# Shaping a minibinder for an AlpA family regulator

The starting design is a 68-residue minibinder that lays three helices against an AlpA family transcriptional regulator from Azonexus.

Target sequence: MVNKEKVLAEEEKLVARQRAEARRAIVHQLLEQFSRLPNEAHVRLPVVMALYACSAATVWRNVKTGAVPVPRKFGSRVTAWNVGELRASLAA

Starting binder sequence: QSEPREYTEADRAIDRIVEEAMDRAIDRVTREMRERGLPITPAPIVEFEGEDEIDEANRRAQEIADAQ

Predicted starting complex, target first:
């Protein structure tokens, strides 16, 4: 049996690992950037998911219960959360 | 959160839509950064290159959540 199939499988595992590492790095950058934003700024859903360490479904459920602040809509397409409100919610 | 909650089929749909959009956006940003050698830049709204896809995914997720 030629080892080419094993080499390809190991390459696929490496690519998957690199993707997971990239996602973790980007999430950490978003959190780091969040710490530097003024209270007047707004952030989108991926940052909120990272801040509360929860899924999108959980974010939306928590908006309904009041555990996460209600987001603001910018025009018809963009939904974003106020940074100051998020900070106040997380400190509570 | 004071209430325990089942993970419903609506929850699965919401998470699938958002996770797929995030994965696509992350893959695209990661590829562009490698090709350009540039860091992710700060902004008043934290910018993802796939913002249109994230916004659409979030809109659809909100519609599902509102229907519950």
């Amino acid at each position: 049996m030629v080892n080419k199939e094993k080499v390809l499988a190991e390459e696929e595992k490496l690519v998957a690992r690199q993707r997971a590492e990239a996602r973790r790095a980007i999430v950490h950058q978003l959190l780091e950037q969040f710490s530097r934003l003024p209270n007047e700024a707004h952030v989108r859903l991926p940052v909120v998911m990272a801040l509360y360490a929860c899924s999108a479904a959980t974010v939306w459920r928590n908006v309904k219960t009041g555990a996460v602040p209600v987001p603001r809509k910018f025009g018809s397409r963009v939904t974003a959360w106020n940074v100051g409100e998020l900070r106040a919610s997380l400190a509570a | 959160q004071s209430e325990p909650r089942e993970y419903t089929e609506a929850d699965r749909a919401i998470d699938r839509i958002v996770e797929e959009a995030m994965d696509r956006a992350i893959d695209r940003v990661t590829r562009e950064m490698r090709e350009r050698g540039l860091p992710i830049t700060p902004a008043p709204i934290v910018e993802f290159e796939g913002e249109d896809e994230i916004d659409e995914a979030n809109r659809r997720a909100q519609e599902i959540a509102d229907a519950q």

Binder helix 1 runs from target A56 and A57, past L45 and P46, to R23 and R19, where the binder's E19, D23 and D27 form salt bridges. Helix 2 lies near target I26. Helix 3 pairs binder D55 with target R44, then continues past target W60 to K64.

Every structure and every effect on binding described here comes from a predictive model, and none is measured. Each candidate is made from the running best and compared with it. Replacements are always in the binder, and target residues are labelled as such.

## 1. R5->E and N58->T

The first candidate combines R5->E in the opening loop with N58->T in helix 3, and it far outperforms the starting design in silico. R5 rests against target R61, an awkward meeting of positive charges, whereas E5 makes no lasting contact. N58 touches only target L45, but T58 also reaches target W60 and T79. Relief of repulsion and a snug fit for threonine's methyl group may both contribute. Both replacements carry forward.

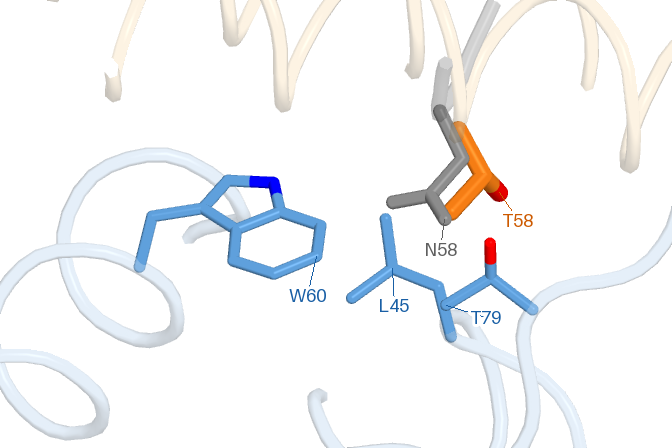
N58->T, with the old side chain in gray, the new one in orange, and target L45, W60 and T79 in blue. Dashes in these pictures mark polar contacts in a single prediction; the discussion ignores those that don't recur across predictions.

## 2. E49->M, E51->Y and A65->M

With E49->M and E51->Y in the loop before helix 3, and A65->M in that helix, the modelled interface improves greatly. A65 contacts target W60 and makes a backbone hydrogen bond to target K64. The long, flexible M65 keeps these and spreads over target A57, R61 and K64. Neither glutamate has a steady partner in the running best; now Y51 lies against target R44, while M49 only grazes target I26.

The pose shifts, bringing V46 onto target I26 and L30. Added burial of nonpolar surface is a plausible explanation, though no single replacement can claim the gain. This candidate becomes the running best.

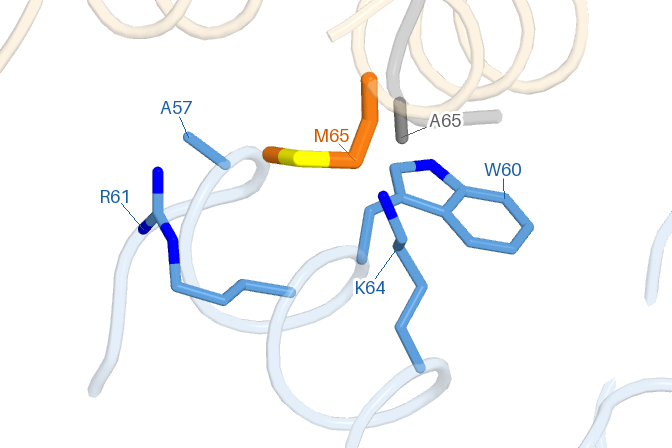
A65->M beside target A57, W60, R61 and K64.

## 3. I14->T and V18->L

Making I14->T and V18->L in helix 1 leaves predicted binding about the same. T14 covers target A56 and A57 as isoleucine does, and L18 inherits valine's contacts with target L45 and A56. These sites appear to accept modest changes of size or polarity. The running best stays.

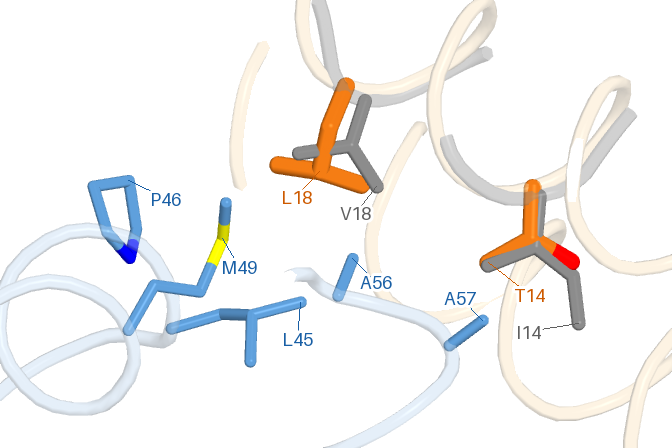
V18->L and I14->T with target L45, P46, M49, A56 and A57.

## 4. D55->L, T58->G and A61->G

The helix 3 replacements D55->L, T58->G and A61->G are strongly disfavored by the calculation. Leucine cannot reproduce the salt bridge from D55 to target R44, G58 gives up threonine's fit against target L45, W60 and T79, and G61 loses a faint contact with target W60. Glycines may also loosen the helix. The pose shifts, I14 and V18 lose packing in helix 1, and the candidate is dropped.

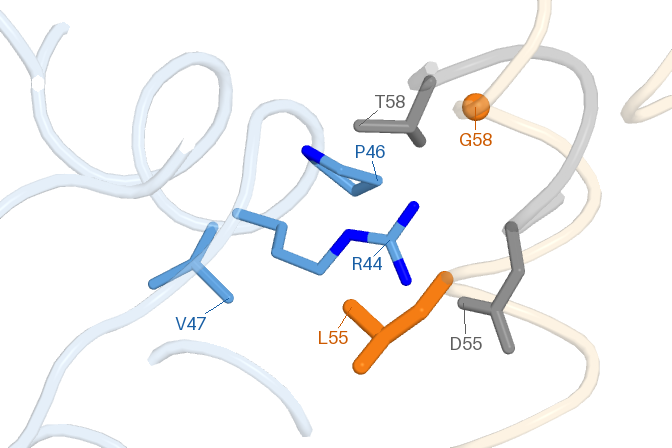
T58->G and D55->L near target R44, P46 and V47, with the old binder laid onto the new pose.

## 5. D11->N and I14->V

A candidate carrying D11->N and I14->V in helix 1 is about as likely to bind, by the model, as the running best. The salt bridge from D11 to target R61 becomes a hydrogen bond, and V14 still meets target A56 and A57. A neutral polar partner thus seems sufficient for this arginine. Neither replacement is kept.

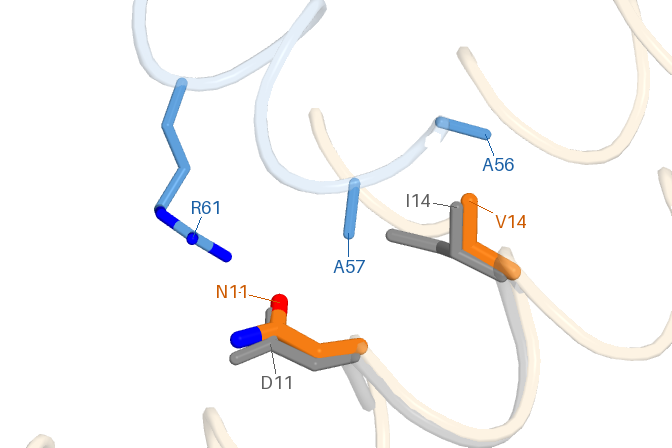
I14->V and D11->N beside target A56, A57 and R61.

## 6. I26->F, I45->Q and V46->I

When I26->F in helix 1 joins I45->Q and V46->I in helix 2, the design is predicted to bind far worse. Binder position 26 still touches target I26 but trades target R23 for A22. In the running best, I45 and V46 together cover target I26, Q29 and L30; neither successor holds a steady contact. Polar glutamine may suit this largely nonpolar patch poorly, or the bulky phenylalanine may displace helix 2. The running best is unchanged.

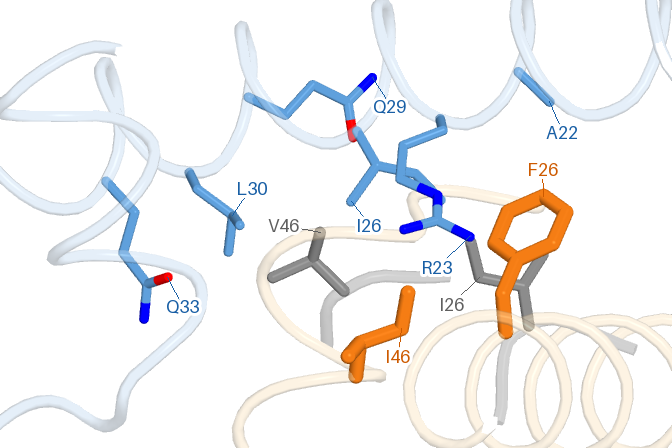
V46->I and I26->F with target A22, R23, I26, Q29, L30 and Q33.

## 7. E47->Y, D55->E and T58->I

E47->Y in helix 2, together with D55->E and T58->I in helix 3, underperforms badly in silico. Position 47 has no steady target partner before or after. E55 preserves the salt bridge to target R44 but leaves target V78, and I58 retains target L45 while losing W60 and T79. Helix 1 also loses packing against target R23. Keeping the charge is evidently not enough, perhaps because the larger side chains fit poorly. Nothing carries forward.

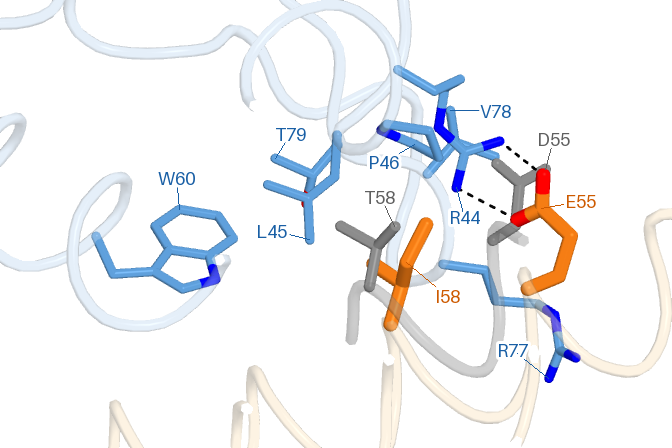
T58->I and D55->E among target R44, L45, W60, V78 and T79.

## 8. D23->Y, A61->L and D66->G

The modelled interface deteriorates with D23->Y in helix 1 and A61->L and D66->G in helix 3. D23 sits against target R19 and R23, forming a salt bridge with the latter, which tyrosine merely brushes. L61 stays as marginal to target W60 as alanine, and G66 loses a light touch on target K64. The missing charge pair is a likely cost, despite a new hydrogen bond from Q62 to target T79. The candidate is set aside.

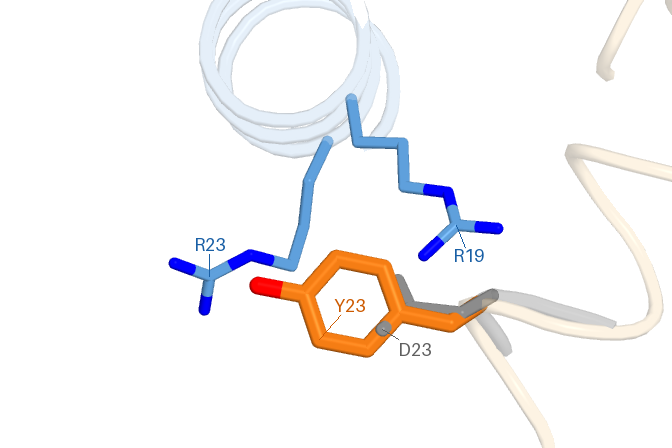
D23->Y beside target R19 and R23.

## 9. D27->S, V46->I and M65->Q

One replacement in each helix, D27->S, V46->I and M65->Q, makes little difference to the calculation. S27 gives up the salt bridge to target R19, and Q65 retains only target W60 from methionine's broad footprint, so neither original residue looks indispensable. I46 keeps valine's contacts with target I26, Q29 and L30, suggesting that its detachment in candidate 6 depends on the accompanying replacements. The running best stands.

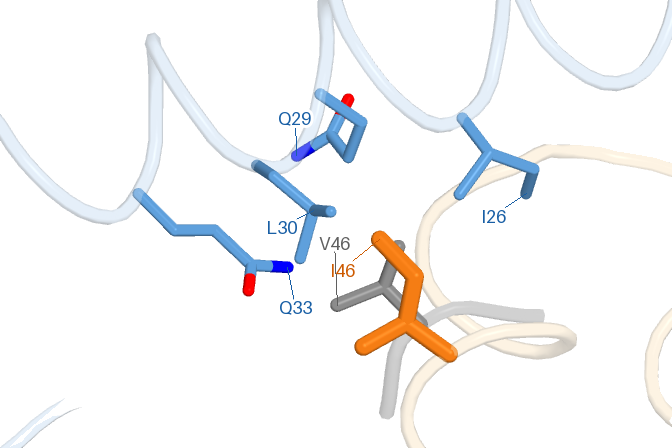
V46->I with target I26, Q29, L30 and Q33.

## 10. D11->R, I14->V and D55->Y

With D11->R and I14->V in helix 1 and D55->Y in helix 3, the design is far less likely to bind, by the model. The binder cannot be placed reliably, so its new contacts are unknown. The replacements remove the acidic partners of target R61 and R44, and arginine at binder position 11 could repel the former. Since V14 is tolerated in candidate 5, the charge changes are the likelier causes. All three are discarded.

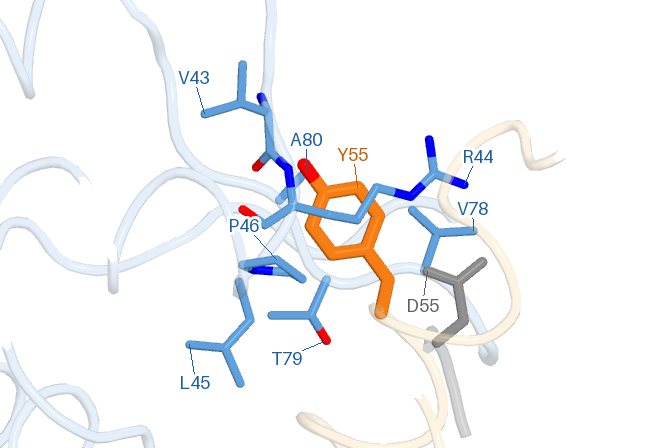
D55->Y near target R44, L45, P46 and V78, with the variant laid onto the earlier design's pose.

## 11. E19->K, A43->L and D55->N

The calculation strongly disfavors E19->K, A43->L and D55->N, in helices 1, 2 and 3 respectively. K19 loses glutamate's salt bridge to target R23, and N55 offers target R44 a hydrogen bond in place of a charge pair while leaving target V78. L43 gains contact with target I26 and a backbone hydrogen bond to target Q29, but P42 and V46 lose packing there. Poorer charge complementarity may explain the result, and the candidate is not retained.

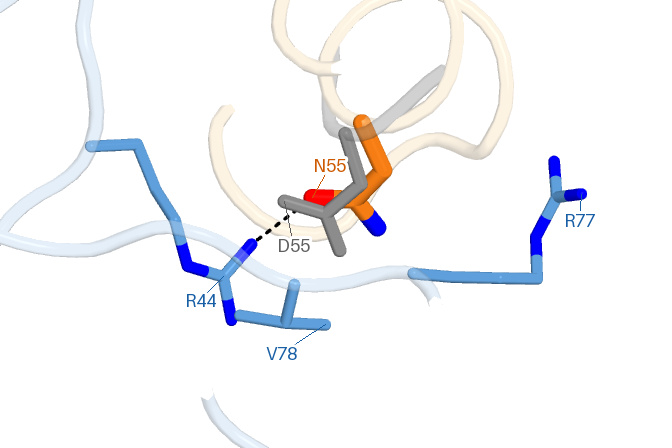
D55->N beside target R44, R77 and V78.

## 12. E19->P, D23->E and I45->V

E19->P and D23->E in helix 1, with I45->V in helix 2, perform on a par with the running best in silico. P19 still touches target R23 without the salt bridge, E23 preserves aspartate's pairing with that arginine, and V45 stays on target I26. One acid facing target R23 may be enough. Proline usually strains a helix, yet no net penalty appears here. The replacements are not adopted.

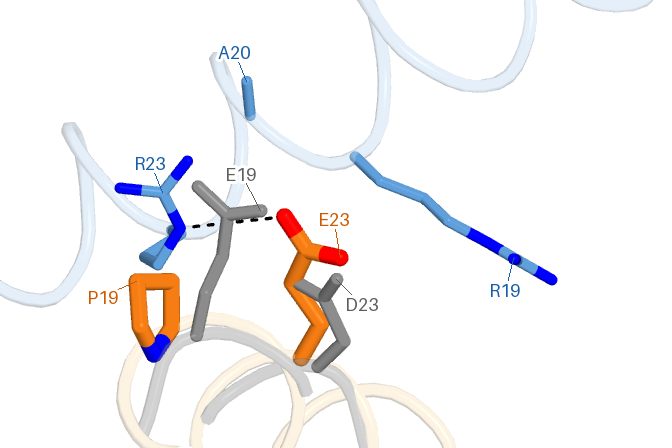
D23->E and E19->P with target R19, A20 and R23.

## 13. D23->R and I26->M

The helix 1 pair D23->R and I26->M is predicted to bind worse. The new arginine finds no steady partner where aspartate engages target R19 and R23. Methionine keeps target I26 but loses target R23, and the salt bridge from D27 to target R19 also disappears. Repulsion between arginines is a reasonable inference, although methionine may contribute. The running best remains.

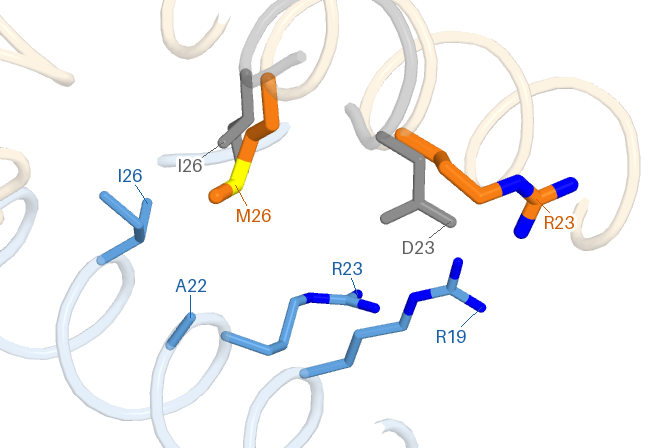
I26->M and D23->R near target R19, A22, R23 and I26.

## 14. D23->E, D27->P and D66->F

After D23->E and D27->P in helix 1 and D66->F in helix 3, the modelled interface deteriorates sharply. The salt bridge from binder position 23 moves from target R23 to R19, which P27 no longer engages. F66 gains packing against target W60 and K64, but V46 comes away from target I26 and L30. Because E23 and S27 are tolerated in other candidates, helix distortion by proline is a plausible cause. None of these is kept.

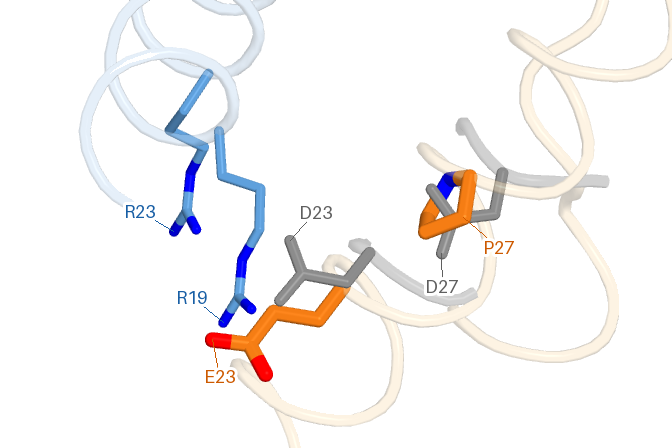
D23->E and D27->P beside target R19 and R23.

## 15. P42->D, I45->F and D55->Y

Combining P42->D and I45->F in helix 2 with D55->Y in helix 3 makes binding much less likely, by the model. D42 loses proline's contacts with target A25 and Q29. The pose shifts, and F45 lies on target I26 and Q29 while V46 loses both. Y55 touches target R44, R77 and V78 and hydrogen-bonds to the backbone of target R77, but the salt bridge is gone. The new aromatic contacts apparently cannot repay these losses, and the candidate is dropped.

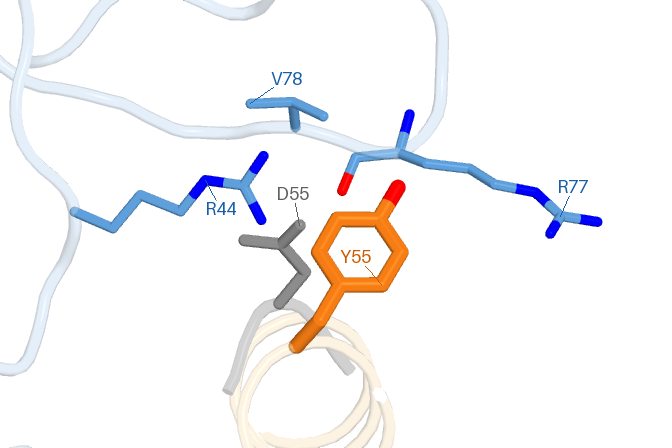
D55->Y with target R44, R77 and V78.

## 16. D15->H, E19->L and P42->N

This candidate, with D15->H and E19->L in helix 1 and P42->N in helix 2, underperforms in silico. D15 hydrogen-bonds to the backbone of target A56 and A57 at the start of a helix, a natural site for a carboxylate; H15 makes no stable contact. Nearby V18 loses its packing too. L19 touches target R23 without a salt bridge, and N42 keeps target A25 but not Q29. The lost backbone bonds may matter most, though they are not tested alone. The running best holds.

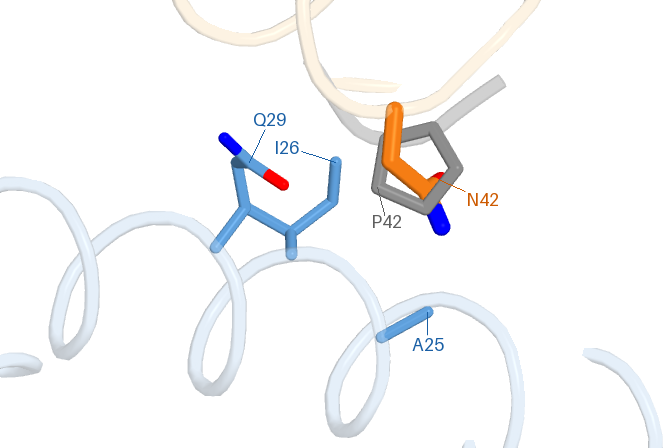
P42->N beside target A25, I26 and Q29.

## 17. D55->E, T58->I and Q62->A

Predicted binding is far worse with D55->E, T58->I and Q62->A in helix 3. E55 again keeps target R44 and loses V78, while I58 exchanges target W60 and T79 for P46. A62 still touches target W60 but cannot make glutamine's hydrogen bond to target K73, and the pose shifts. The resemblance to candidate 7 points toward the shared E55 and I58 pair, without separating the two. Nothing is carried forward.

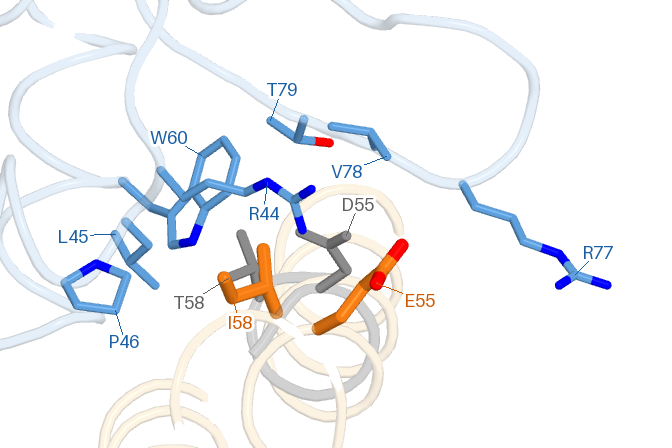
T58->I and D55->E with target R44, L45, P46, W60, V78 and T79.

## 18. E19->T and I26->V

The calculation is about neutral toward E19->T and I26->V in helix 1. T19 loses the salt bridge and only skims target R23, while V26 leaves that arginine and scarcely reaches target I26. As in candidate 12, the acid at binder position 19 seems dispensable while position 23 remains acidic. The running best is retained.

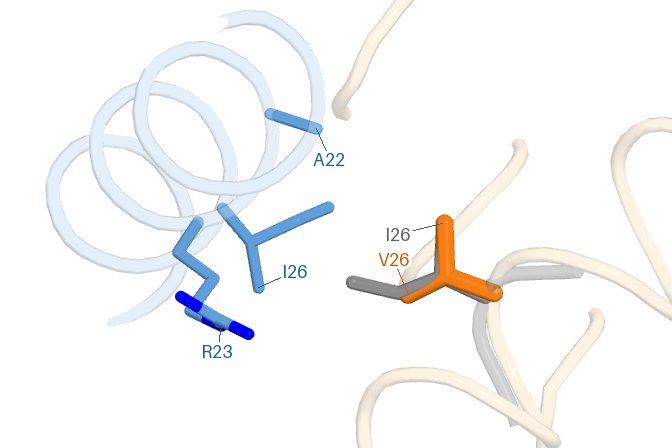
I26->V near target A22, R23 and I26.

## 19. D23->E, I26->V and Y51->I

D23->E and I26->V in helix 1, plus Y51->I in the loop before helix 3, are disfavored by the calculation. E23 keeps the salt bridge to target R23 but loses aspartate's packing, V26 has no steady contact, and I51 still meets target R44. E19 and M22 also cease to lie against target R23. Replacements tolerated elsewhere may add up to a loss, or tyrosine may matter in a way the contacts do not show. The candidate is not kept.

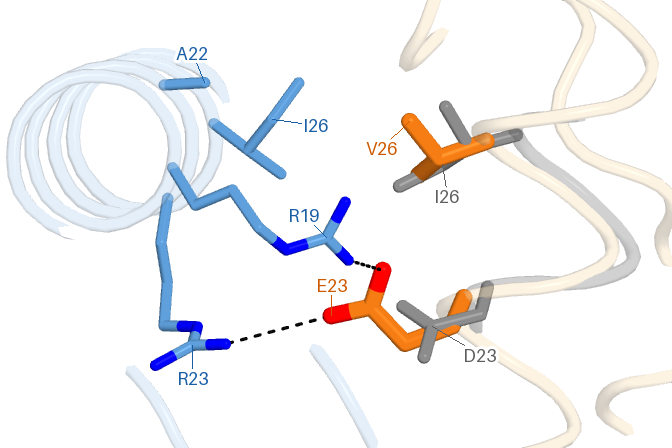
D23->E and I26->V beside target R19, A22, R23 and I26.

## The resulting design and what the target wants

The overall best is candidate 2, which carries R5->E, E49->M, E51->Y, N58->T and A65->M. It is predicted to bind far better than the starting design, and its interface is modelled with confidence.

Final binder sequence: QSEPEEYTEADRAIDRIVEEAMDRAIDRVTREMRERGLPITPAPIVEFMGYDEIDEATRRAQEIMDAQ

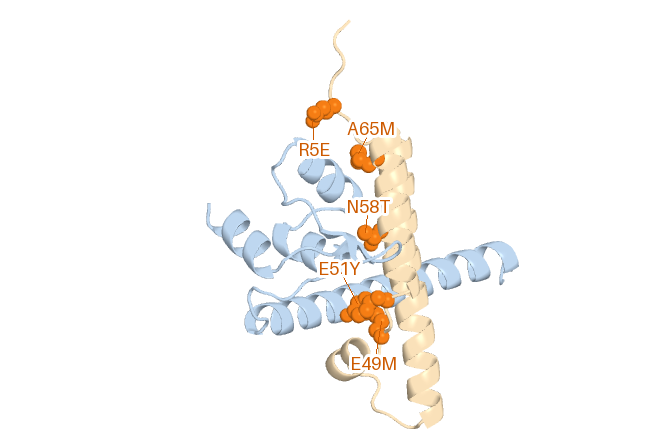
The whole final complex, with the target in pale blue, the binder in pale orange and the side chains that differ from the start as orange spheres.

The predictions favor a binder that offers acids to the target's arginines and compact side chains to the nonpolar patches between them. Because replacements come in groups, the preference at each position is an inference.

The most consistent signal is on helix 3. Every candidate that replaces D55, the partner of target R44 and V78, fares far worse in the model. Beside it, threonine is favored at position 58, against target L45, W60 and T79. Y51 and M65 extend the contact surface, although glutamine is tolerated at 65.

On helix 1, the predictions favor D15 against the backbone of target A56 and A57, and an acid at position 23 facing target R23. Binder positions 11, 14, 18, 19 and 27 accept some variation. On helix 2, they favor P42 followed by valine or isoleucine at 45 and 46, covering target A25, I26, Q29 and L30.

The disfavored designs suggest what to avoid: positive charges facing target R19, R23 or R61, glycines in the middle of helix 3, proline at binder position 27, larger side chains at 55 and 58, and polar or bulky residues at 45.